Engineer: The target is the DNA polymerase beta domain protein region from Bacillota.

Target sequence: MVRLSRIPEKININSHIKDIQNYFSNRAEIAAAFLFGSYGTQYQTPLSDVDIAILYIPGTPVDIKNQLEIMSDLADITGEEDINVVVLNKAPLTVQFEVLKTGKILVKKELYLEDFHEYVCKRYADFKIDLDQFNADYDSALREVYLSGQSG

Starting binder sequence: SELDALFEALARTGVEALFEAGEARIEEGGDPDAEERAREARREIIEIARSPDPSTREKQRVLKLLLEFIRLIPKKEDRQRFLDRLQERIRAVQ

Computed backbone of the complex, before any changes:
Amino acid sequence: MVRLSRIPEKININSHIKDIQNYFSNRAEIAAAFLFGSYGTQYQTPLSDVDIAILYIPGTPVDIKNQLEIMSDLADITGEEDINVVVLNKAPLTVQFEVLKTGKILVKKELYLEDFHEYVCKRYADFKIDLDQFNADYDSALREVYLSGQSG
Amino acid sequence: SELDALFEALARTGVEALFEAGEARIEEGGDPDAEERAREARREIIEIARSPDPSTREKQRVLKLLLEFIRLIPKKEDRQRFLDRLQERIRAVQ
């Protein structure tokens, strides 16, 4: 749906973040949710959609009905119809890794996210080996993780 | 995949009945602009779904058109009924 504006403006859902968090917290099947992509970055334009990723609890059926339901409910909450929902359980590995690396957590429940993170990182490491960049990039990434945030 | 099953369901003869039921609910709301937008969304959804080999971008467009169509239905319970029937059609091709 096209937003009509005489002066093009970026989508702004910041005032609705708490309501979005409550929405996902109240859905028993949602293990985690993220805000990712261009929203809130220097790359956001008036044409940019809001990208939200969801992770279902293992064993939850993934179907189009639930995805469209969530998209509709988020549109009701925010007043914005240009919201994309990506289901991480079935997303390509590169998208899964991008969301985990750069996404902002909206909600997470118990240890589901930690288990998913471990799963994605193991598979992503195998993917990088296939791309012949393993040695240099792997060592640098590991050193960064081990050194960050521990000396504060 | 669930998305592939969606496109197969949308391409089948008889899918128009699903959209006609939704449009009847939209017409009960009495907004002529909503009625026109619903018919245009239906037409484009079916056109893309019946085209050979829709692109990734066209598939994303169909999802957004479905969302637009559903949100034109005024009552939440009628939206839910539309979604239930859509998912039934998706399951029927799997």
């Amino acid at each position: 749906m096209v937003r009509l504006s005489r002066i093009p403006e970026k989508i702004n859902i910041n005032s609705h973040i708490k309501d979005i968090q409550n929405y996902f917290s109240n859905r028993a099947e949602i293990a985690a949710a993220f805000l990712f992509g261009s929203y809130g970055t220097q790359y956001q334009t008036p044409l940019s959609d809001v990208d939200i990723a969801i992770l279902y609890i293992p064993g939850t059926p993934v179907d189009i009905k639930n995805q469209l339901e969530i998209m509709s409910d988020l549109a009701d909450i925010t007043g914005e119809e240009d919201i994309n929902v990506v289901v991480l359980n079935k997303a390509p590995l590169t998208v899964q890794f991008e969301v985990l690396k750069t996404g902002k957590i909206l909600v997470k429940k118990e240890l589901y996210l930690e288990d998913f993170h471990e799963y994605v990182c193991k598979r992503y490491a195998d993917f990088k080996i296939d791309l012949d960049q393993f040695n240099a990039d792997y060592d640098s990434a590991l050193r960064e993780v081990y050194l960050s945030g521990q000396s504060g | 995949s669930e998305l592939d099953a969606l496109f197969e369901a949308l391409a089948r003869t008889g899918v128009e009945a699903l959209f006609e039921a939704g449009e009847a609910r939209i017409e009960e709301g009495g907004d002529p602009d909503a009625e026109e937008r619903a018919r245009e969304a239906r037409r484009e959804i079916i056109e893309i779904a019946r085209s050979p080999d829709p692109s990734t971008r066209e598939k994303q467009r169909v999802l957004k058109l479905l969302l637009e169509f559903i949100r034109l239905i005024p009552k939440k319970e009628d939206r839910q009924r539309f979604l239930d029937r859509l998912q039934e059609r998706i399951r029927a091709v799997q």

Analyst: The structures and the effects on binding are all computed, not measured, and may be mistaken.

Engineer: What does L86V do, in the binder's fifth helix?

Analyst: Predicted affinity is lower, so the starting sequence remains the working design. Binder L86 only grazes target L68, and valine keeps no steady contact. The shorter, beta-branched side chain may also support the helix less well.

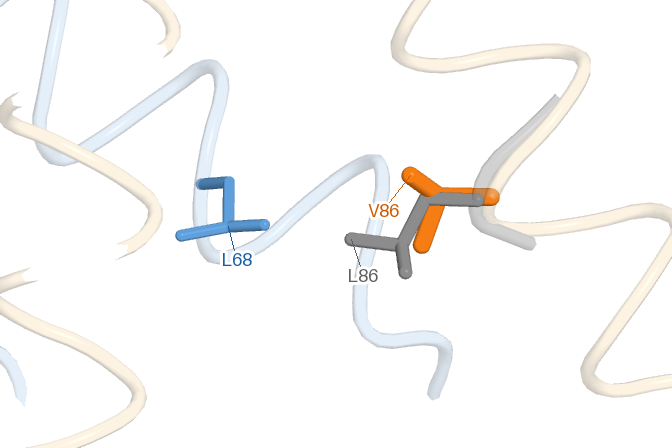
L86V beside target L68, with the old side chain in gray, the new one in orange and the target in blue. In every panel, a dashed line is a polar contact in that particular model; only those that persist from model to model count as bonds in the text.

Engineer: How about K64M, in the fourth helix?

Analyst: Predicted affinity is about the same, and lysine stays. Binder K64 forms a salt bridge with target D49 and a hydrogen bond with target N84. Methionine gives those up and rests against target D82, while binder R71 stops leaning on target S72. A positive charge seems optional here, perhaps because a long nonpolar chain compensates.

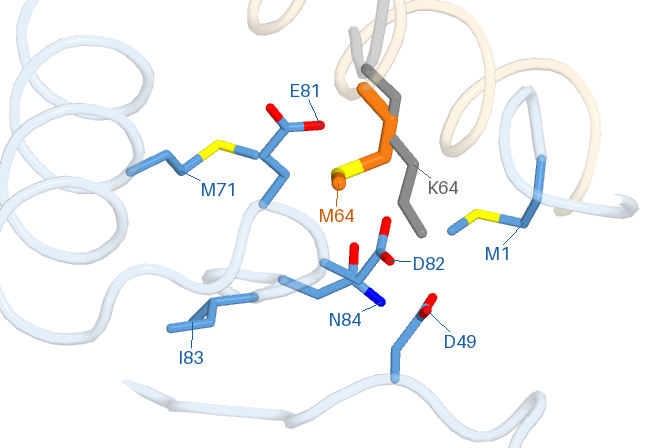
K64M with target D49, D82 and N84.

Engineer: And E68R, one turn along that helix?

Analyst: That is a predicted gain, and the mutant becomes the working design. The glutamate has no steady partner, whereas arginine forms a salt bridge with target D82. Binder L63 also settles against target M71, though binder R71 loses its side-chain contact with target S72. The target loop carrying E81 and D82 is acidic, so replacing a nearby negative charge with a positive one plausibly suits it.

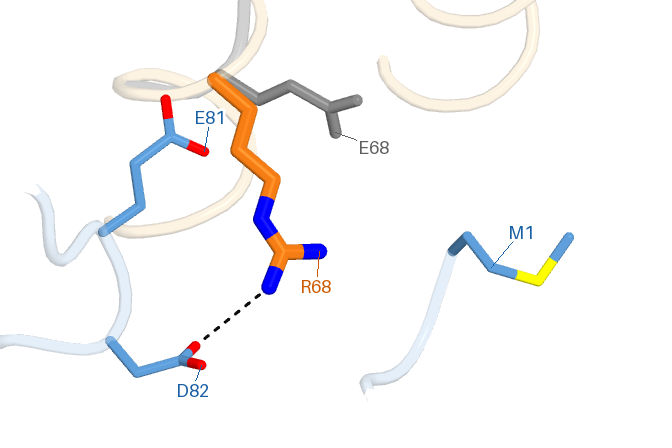
E68R with target E81 and D82.

Engineer: What happens with L6V, in the first helix?

Analyst: It underperforms in silico by a wide margin, so leucine is retained. Both side chains touch target I64, but with valine, binder E2 loses its contact with that isoleucine and binder L63 leaves target M71. Leucine's extra reach probably keeps this hydrophobic patch snug enough to seat the neighbouring helices.

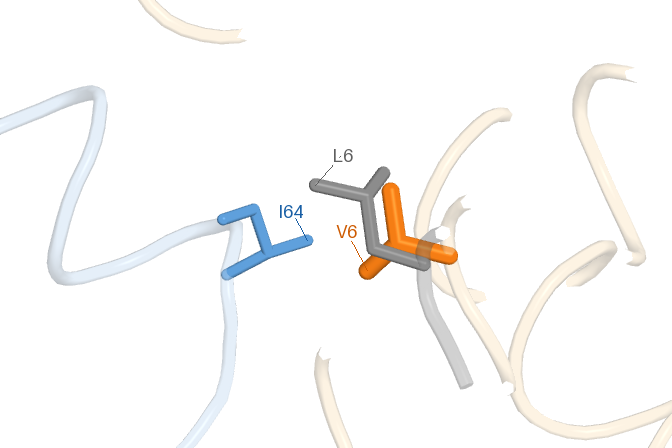
L6V with target I64.

Engineer: How does I90L fare, in the fifth helix?

Analyst: It brings a large predicted loss and is dropped. Leucine still meets target I64, as isoleucine does, and binder E2 gains a hydrogen bond to that residue's backbone. However, binder Q87 loses its bond to the same backbone, and binder R71 loses one to the backbone of target S72. The two side chains are isomers, so branching probably matters more here than hydrophobicity alone.

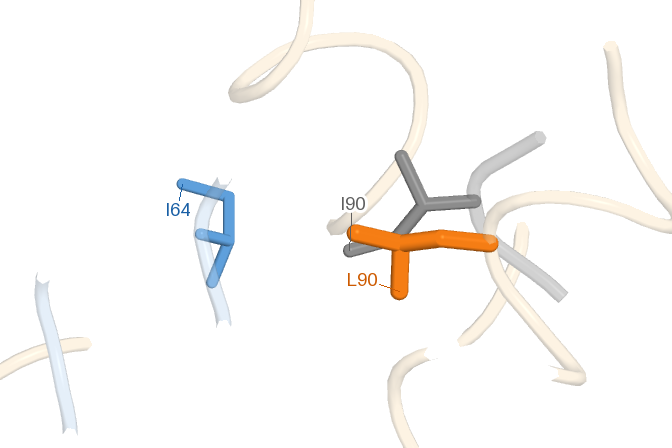
I90L with target I64.

Engineer: What about L83Y, in the same helix?

Analyst: Predicted affinity is much lower, and the working design keeps leucine. Either residue lies against target K65 and L68. With tyrosine, though, binder R71 comes away from target A75 and E81, losing its salt bridge to the latter, while binder R68 picks one up there. The bulky ring may shift how the helices sit on the target.

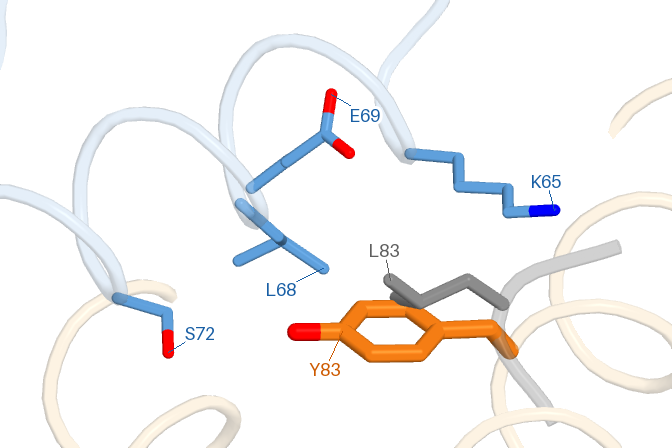
L83Y with target K65, L68, E69 and S72.

Engineer: Back at binder position 64, what does K64E do?

Analyst: This mutant underperforms in silico and is set aside. In the working design, the lysine forms salt bridges with target D49 and D82. Glutamate puts a negative charge close to both, and binder L63 loses touch with target M71. Since neutral methionine is tolerated in the starting sequence, repulsion is a likelier cause than the missing bridges alone.

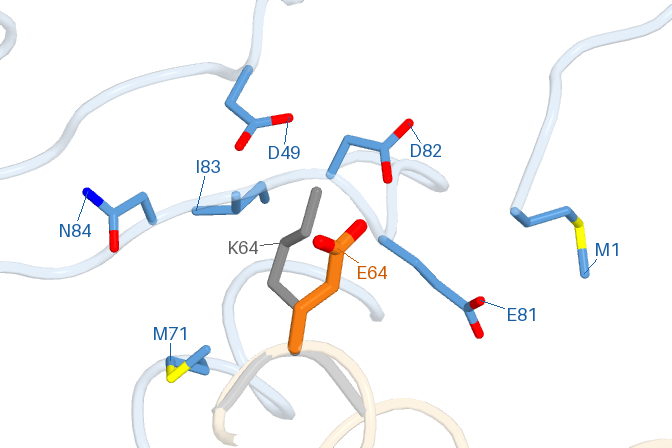
K64E with target D49, D82 and N84.

Engineer: And E2S, at the start of the first helix?

Analyst: The result is a predicted loss, so glutamate stays. Binder E2 lies along target V62, D63 and I64. Serine hydrogen-bonds to the V62 backbone and still touches I64, but covers less of that stretch, and binder Q87 loses its bond to the backbone of target I64. A longer side chain appears to suit this edge.

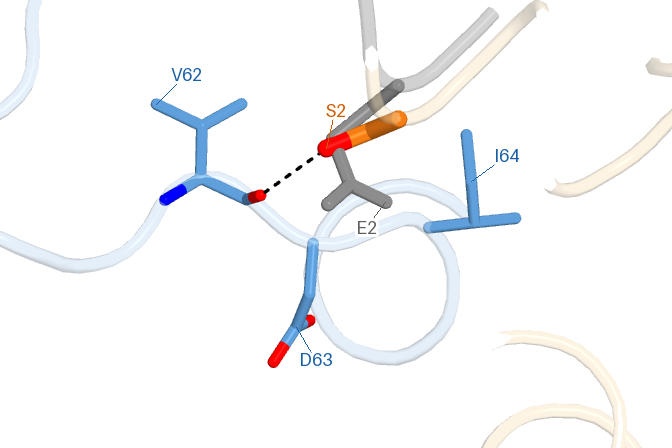
E2S with target V62, D63 and I64.

Engineer: What comes of L63E, in the fourth helix?

Analyst: Predicted affinity falls, and the edit is not kept. Binder L63 sits against target M71, whereas glutamate merely brushes target Q67, L68 and M71. A new hydrogen bond from binder E2 to the backbone of target I64 does not make up the difference. A carboxylate is probably a poor match for this largely nonpolar surface.

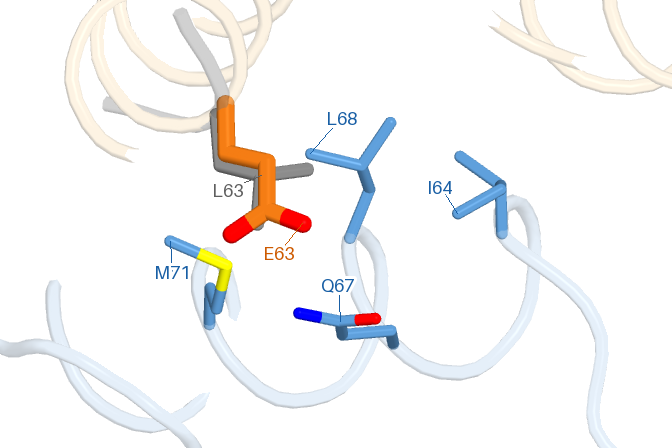
L63E with target Q67, L68 and M71.

Engineer: How does L67V compare, a turn further on?

Analyst: It outperforms the working design in silico and takes its place, with R68 carried along. Valine touches target M71 and S72, just as leucine does, so the differences lie around it. Binder L63 now also reaches target L68, binder R37 forms a salt bridge with target E81, and binder R68 switches its bridge from target D82 to E81. Binder R71 gives up its close contact with E81 and its bond to the S72 backbone. The smaller side chain may let the surfaces settle together better, though no single contact clearly accounts for the outcome.

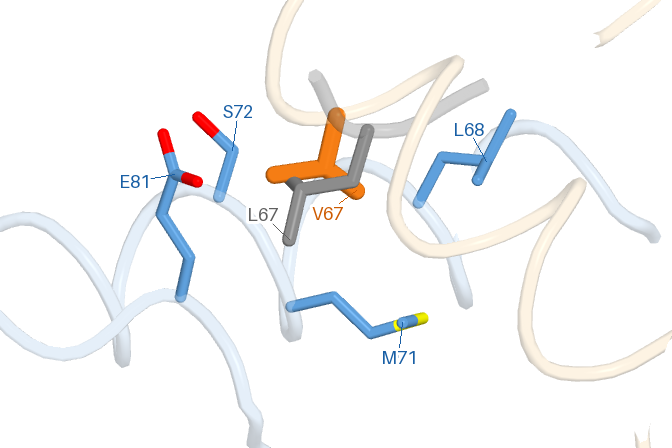
L67V with target L68, M71, S72 and E81.

Engineer: What does E2Q do?

Analyst: Predicted affinity barely moves, so E2 remains. Glutamine keeps the contacts with target D63 and I64, adds V62 and hydrogen-bonds to the I64 backbone. Elsewhere, binder R91 gains a salt bridge with target D63 while binder R37 loses its own with target E81. Taken with serine, this suggests that length matters more than charge at binder position 2.

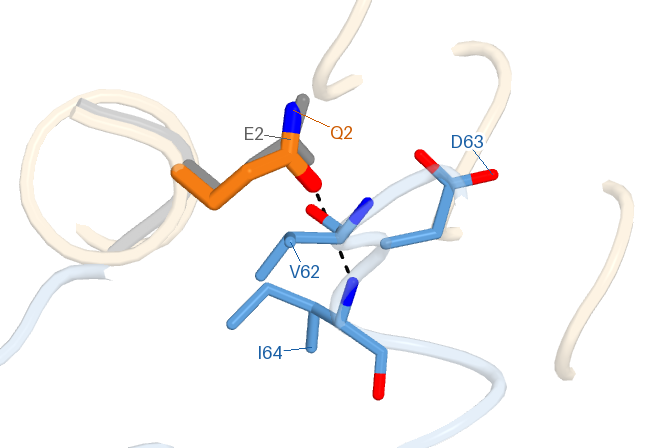
E2Q with target V62, D63 and I64.

Engineer: And L72S, in the fourth helix?

Analyst: There is no clear predicted gain or loss, and leucine is kept. Neither side chain has a steady target contact. The salt bridges from binder R37 to target E81 and from binder K64 to target D82 disappear, which suggests that neither is essential.

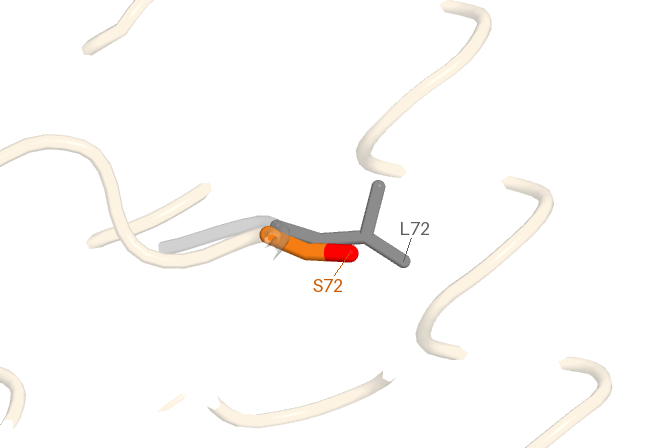
L72S, with no target residue near enough to be drawn.

Engineer: What about E47R, in the third helix?

Analyst: The mutant performs about equally in silico and is not adopted. Neither residue engages the target, which probably explains why this charge reversal matters so little. Elsewhere, binder E2 shifts its contact from target D63 to V62 while remaining near D63's like charge, and binder R91 forms a salt bridge with D63.

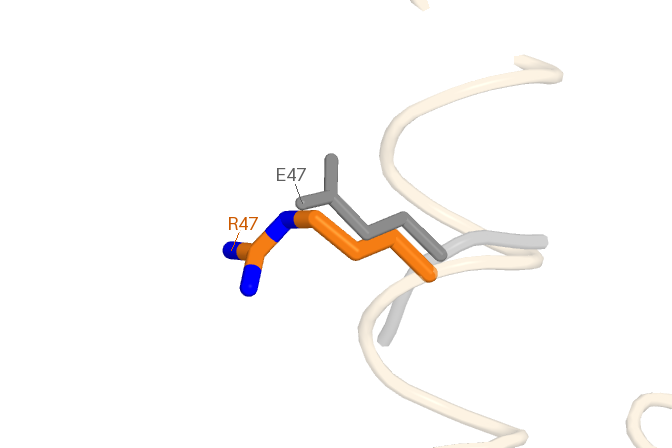
E47R, with no target residue within drawing range.

Engineer: How does R89Y do, in the fifth helix?

Analyst: Predicted affinity is essentially unchanged, so arginine stays. Neither it nor tyrosine holds a contact with the target. Binder R91 gains a salt bridge with target D63, binder E2 sits near that same negative charge, and binder Q80 loses its hydrogen bond to target E69, with no evident net effect.

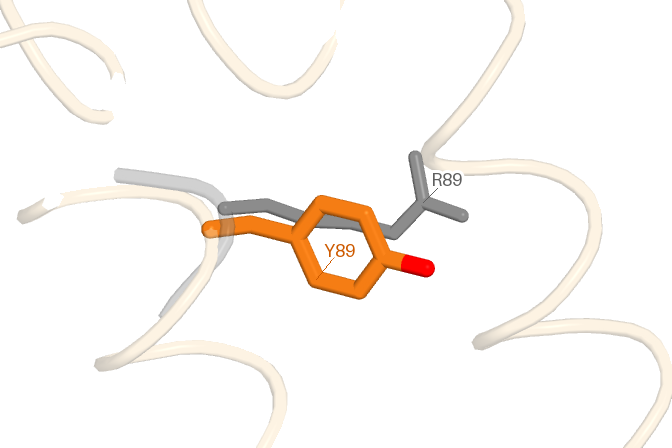
R89Y, with no target residue close enough to appear.

Engineer: And R37Y, in the third helix?

Analyst: It comes out level in silico, leaving the working design as it is. Arginine's salt bridge with target E81 goes, and tyrosine finds no steady partner. At target D63, binder R91 gains a bridge and binder E2 loses contact. The R37 bridge looks dispensable, perhaps because binder R68 also pairs with E81.

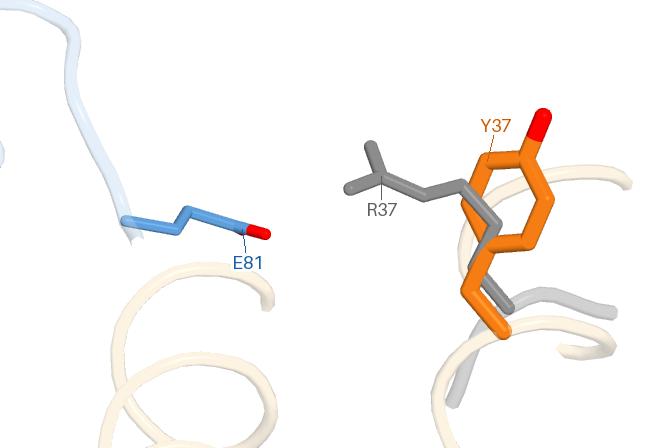
R37Y with target E81.

Engineer: What does K64R give?

Analyst: Predicted affinity holds steady, and lysine is retained. Arginine preserves the salt bridges with target D49 and D82 and adds a hydrogen bond to target N84, while binder R37 loses its bridge to target E81. Either basic residue seems to suit this acidic spot.

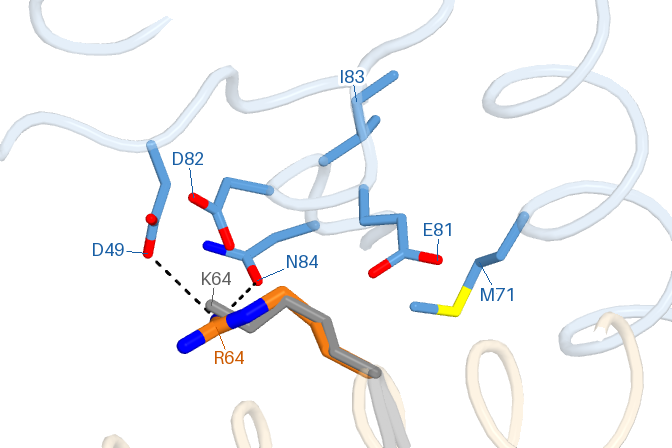
K64R with target D49, D82 and N84.

Engineer: Which design is best overall?

Analyst: The one carrying L67V and E68R. Its predicted affinity is much higher than that of the starting design, and its interface is modelled with confidence.

Final binder sequence: SELDALFEALARTGVEALFEAGEARIEEGGDPDAEERAREARREIIEIARSPDPSTREKQRVLKLLVRFIRLIPKKEDRQRFLDRLQERIRAVQ

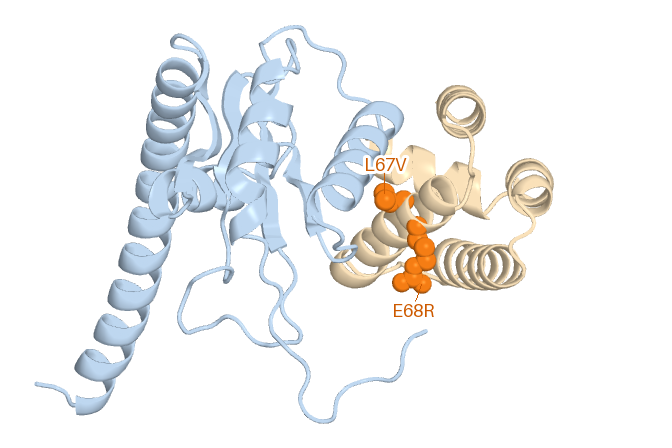
The whole final complex, with the target in pale blue, the binder in pale orange and the side chains changed by L67V and E68R as orange spheres.

Engineer: So what does this target want from a binder?

Analyst: The predictions favor closely fitted nonpolar side chains along the target helix bearing I64, L68 and M71. On the binder, that means L6 and I90 against target I64, L83 against target K65 and L68, L63 against target L68 and M71, and the smaller V67 against target M71 and S72. Leucine is also preferred to valine at binder position 86.

Beside that patch, they favor arginine at binder position 68, facing acidic target E81 and D82. Binder position 64, near target D49 and D82, accepts lysine, arginine or, in the starting sequence, methionine. Position 2 suits a long polar residue such as glutamate or glutamine.

The modelled interface also has binder L66 against target L68, and polar links from binder R71 to target D76, Q80 to target E69, D84 to target K65, and Q87 to the backbone of target I64 and K65, though no edit tests these directly. The edits at binder positions 37, 47, 72 and 89 make little predicted difference.

On the binder, the predictions argue against glutamate at 63, 64 or 68, shorter side chains at 2, 6 or 86, tyrosine at 83, and even the conservative change to leucine at 90.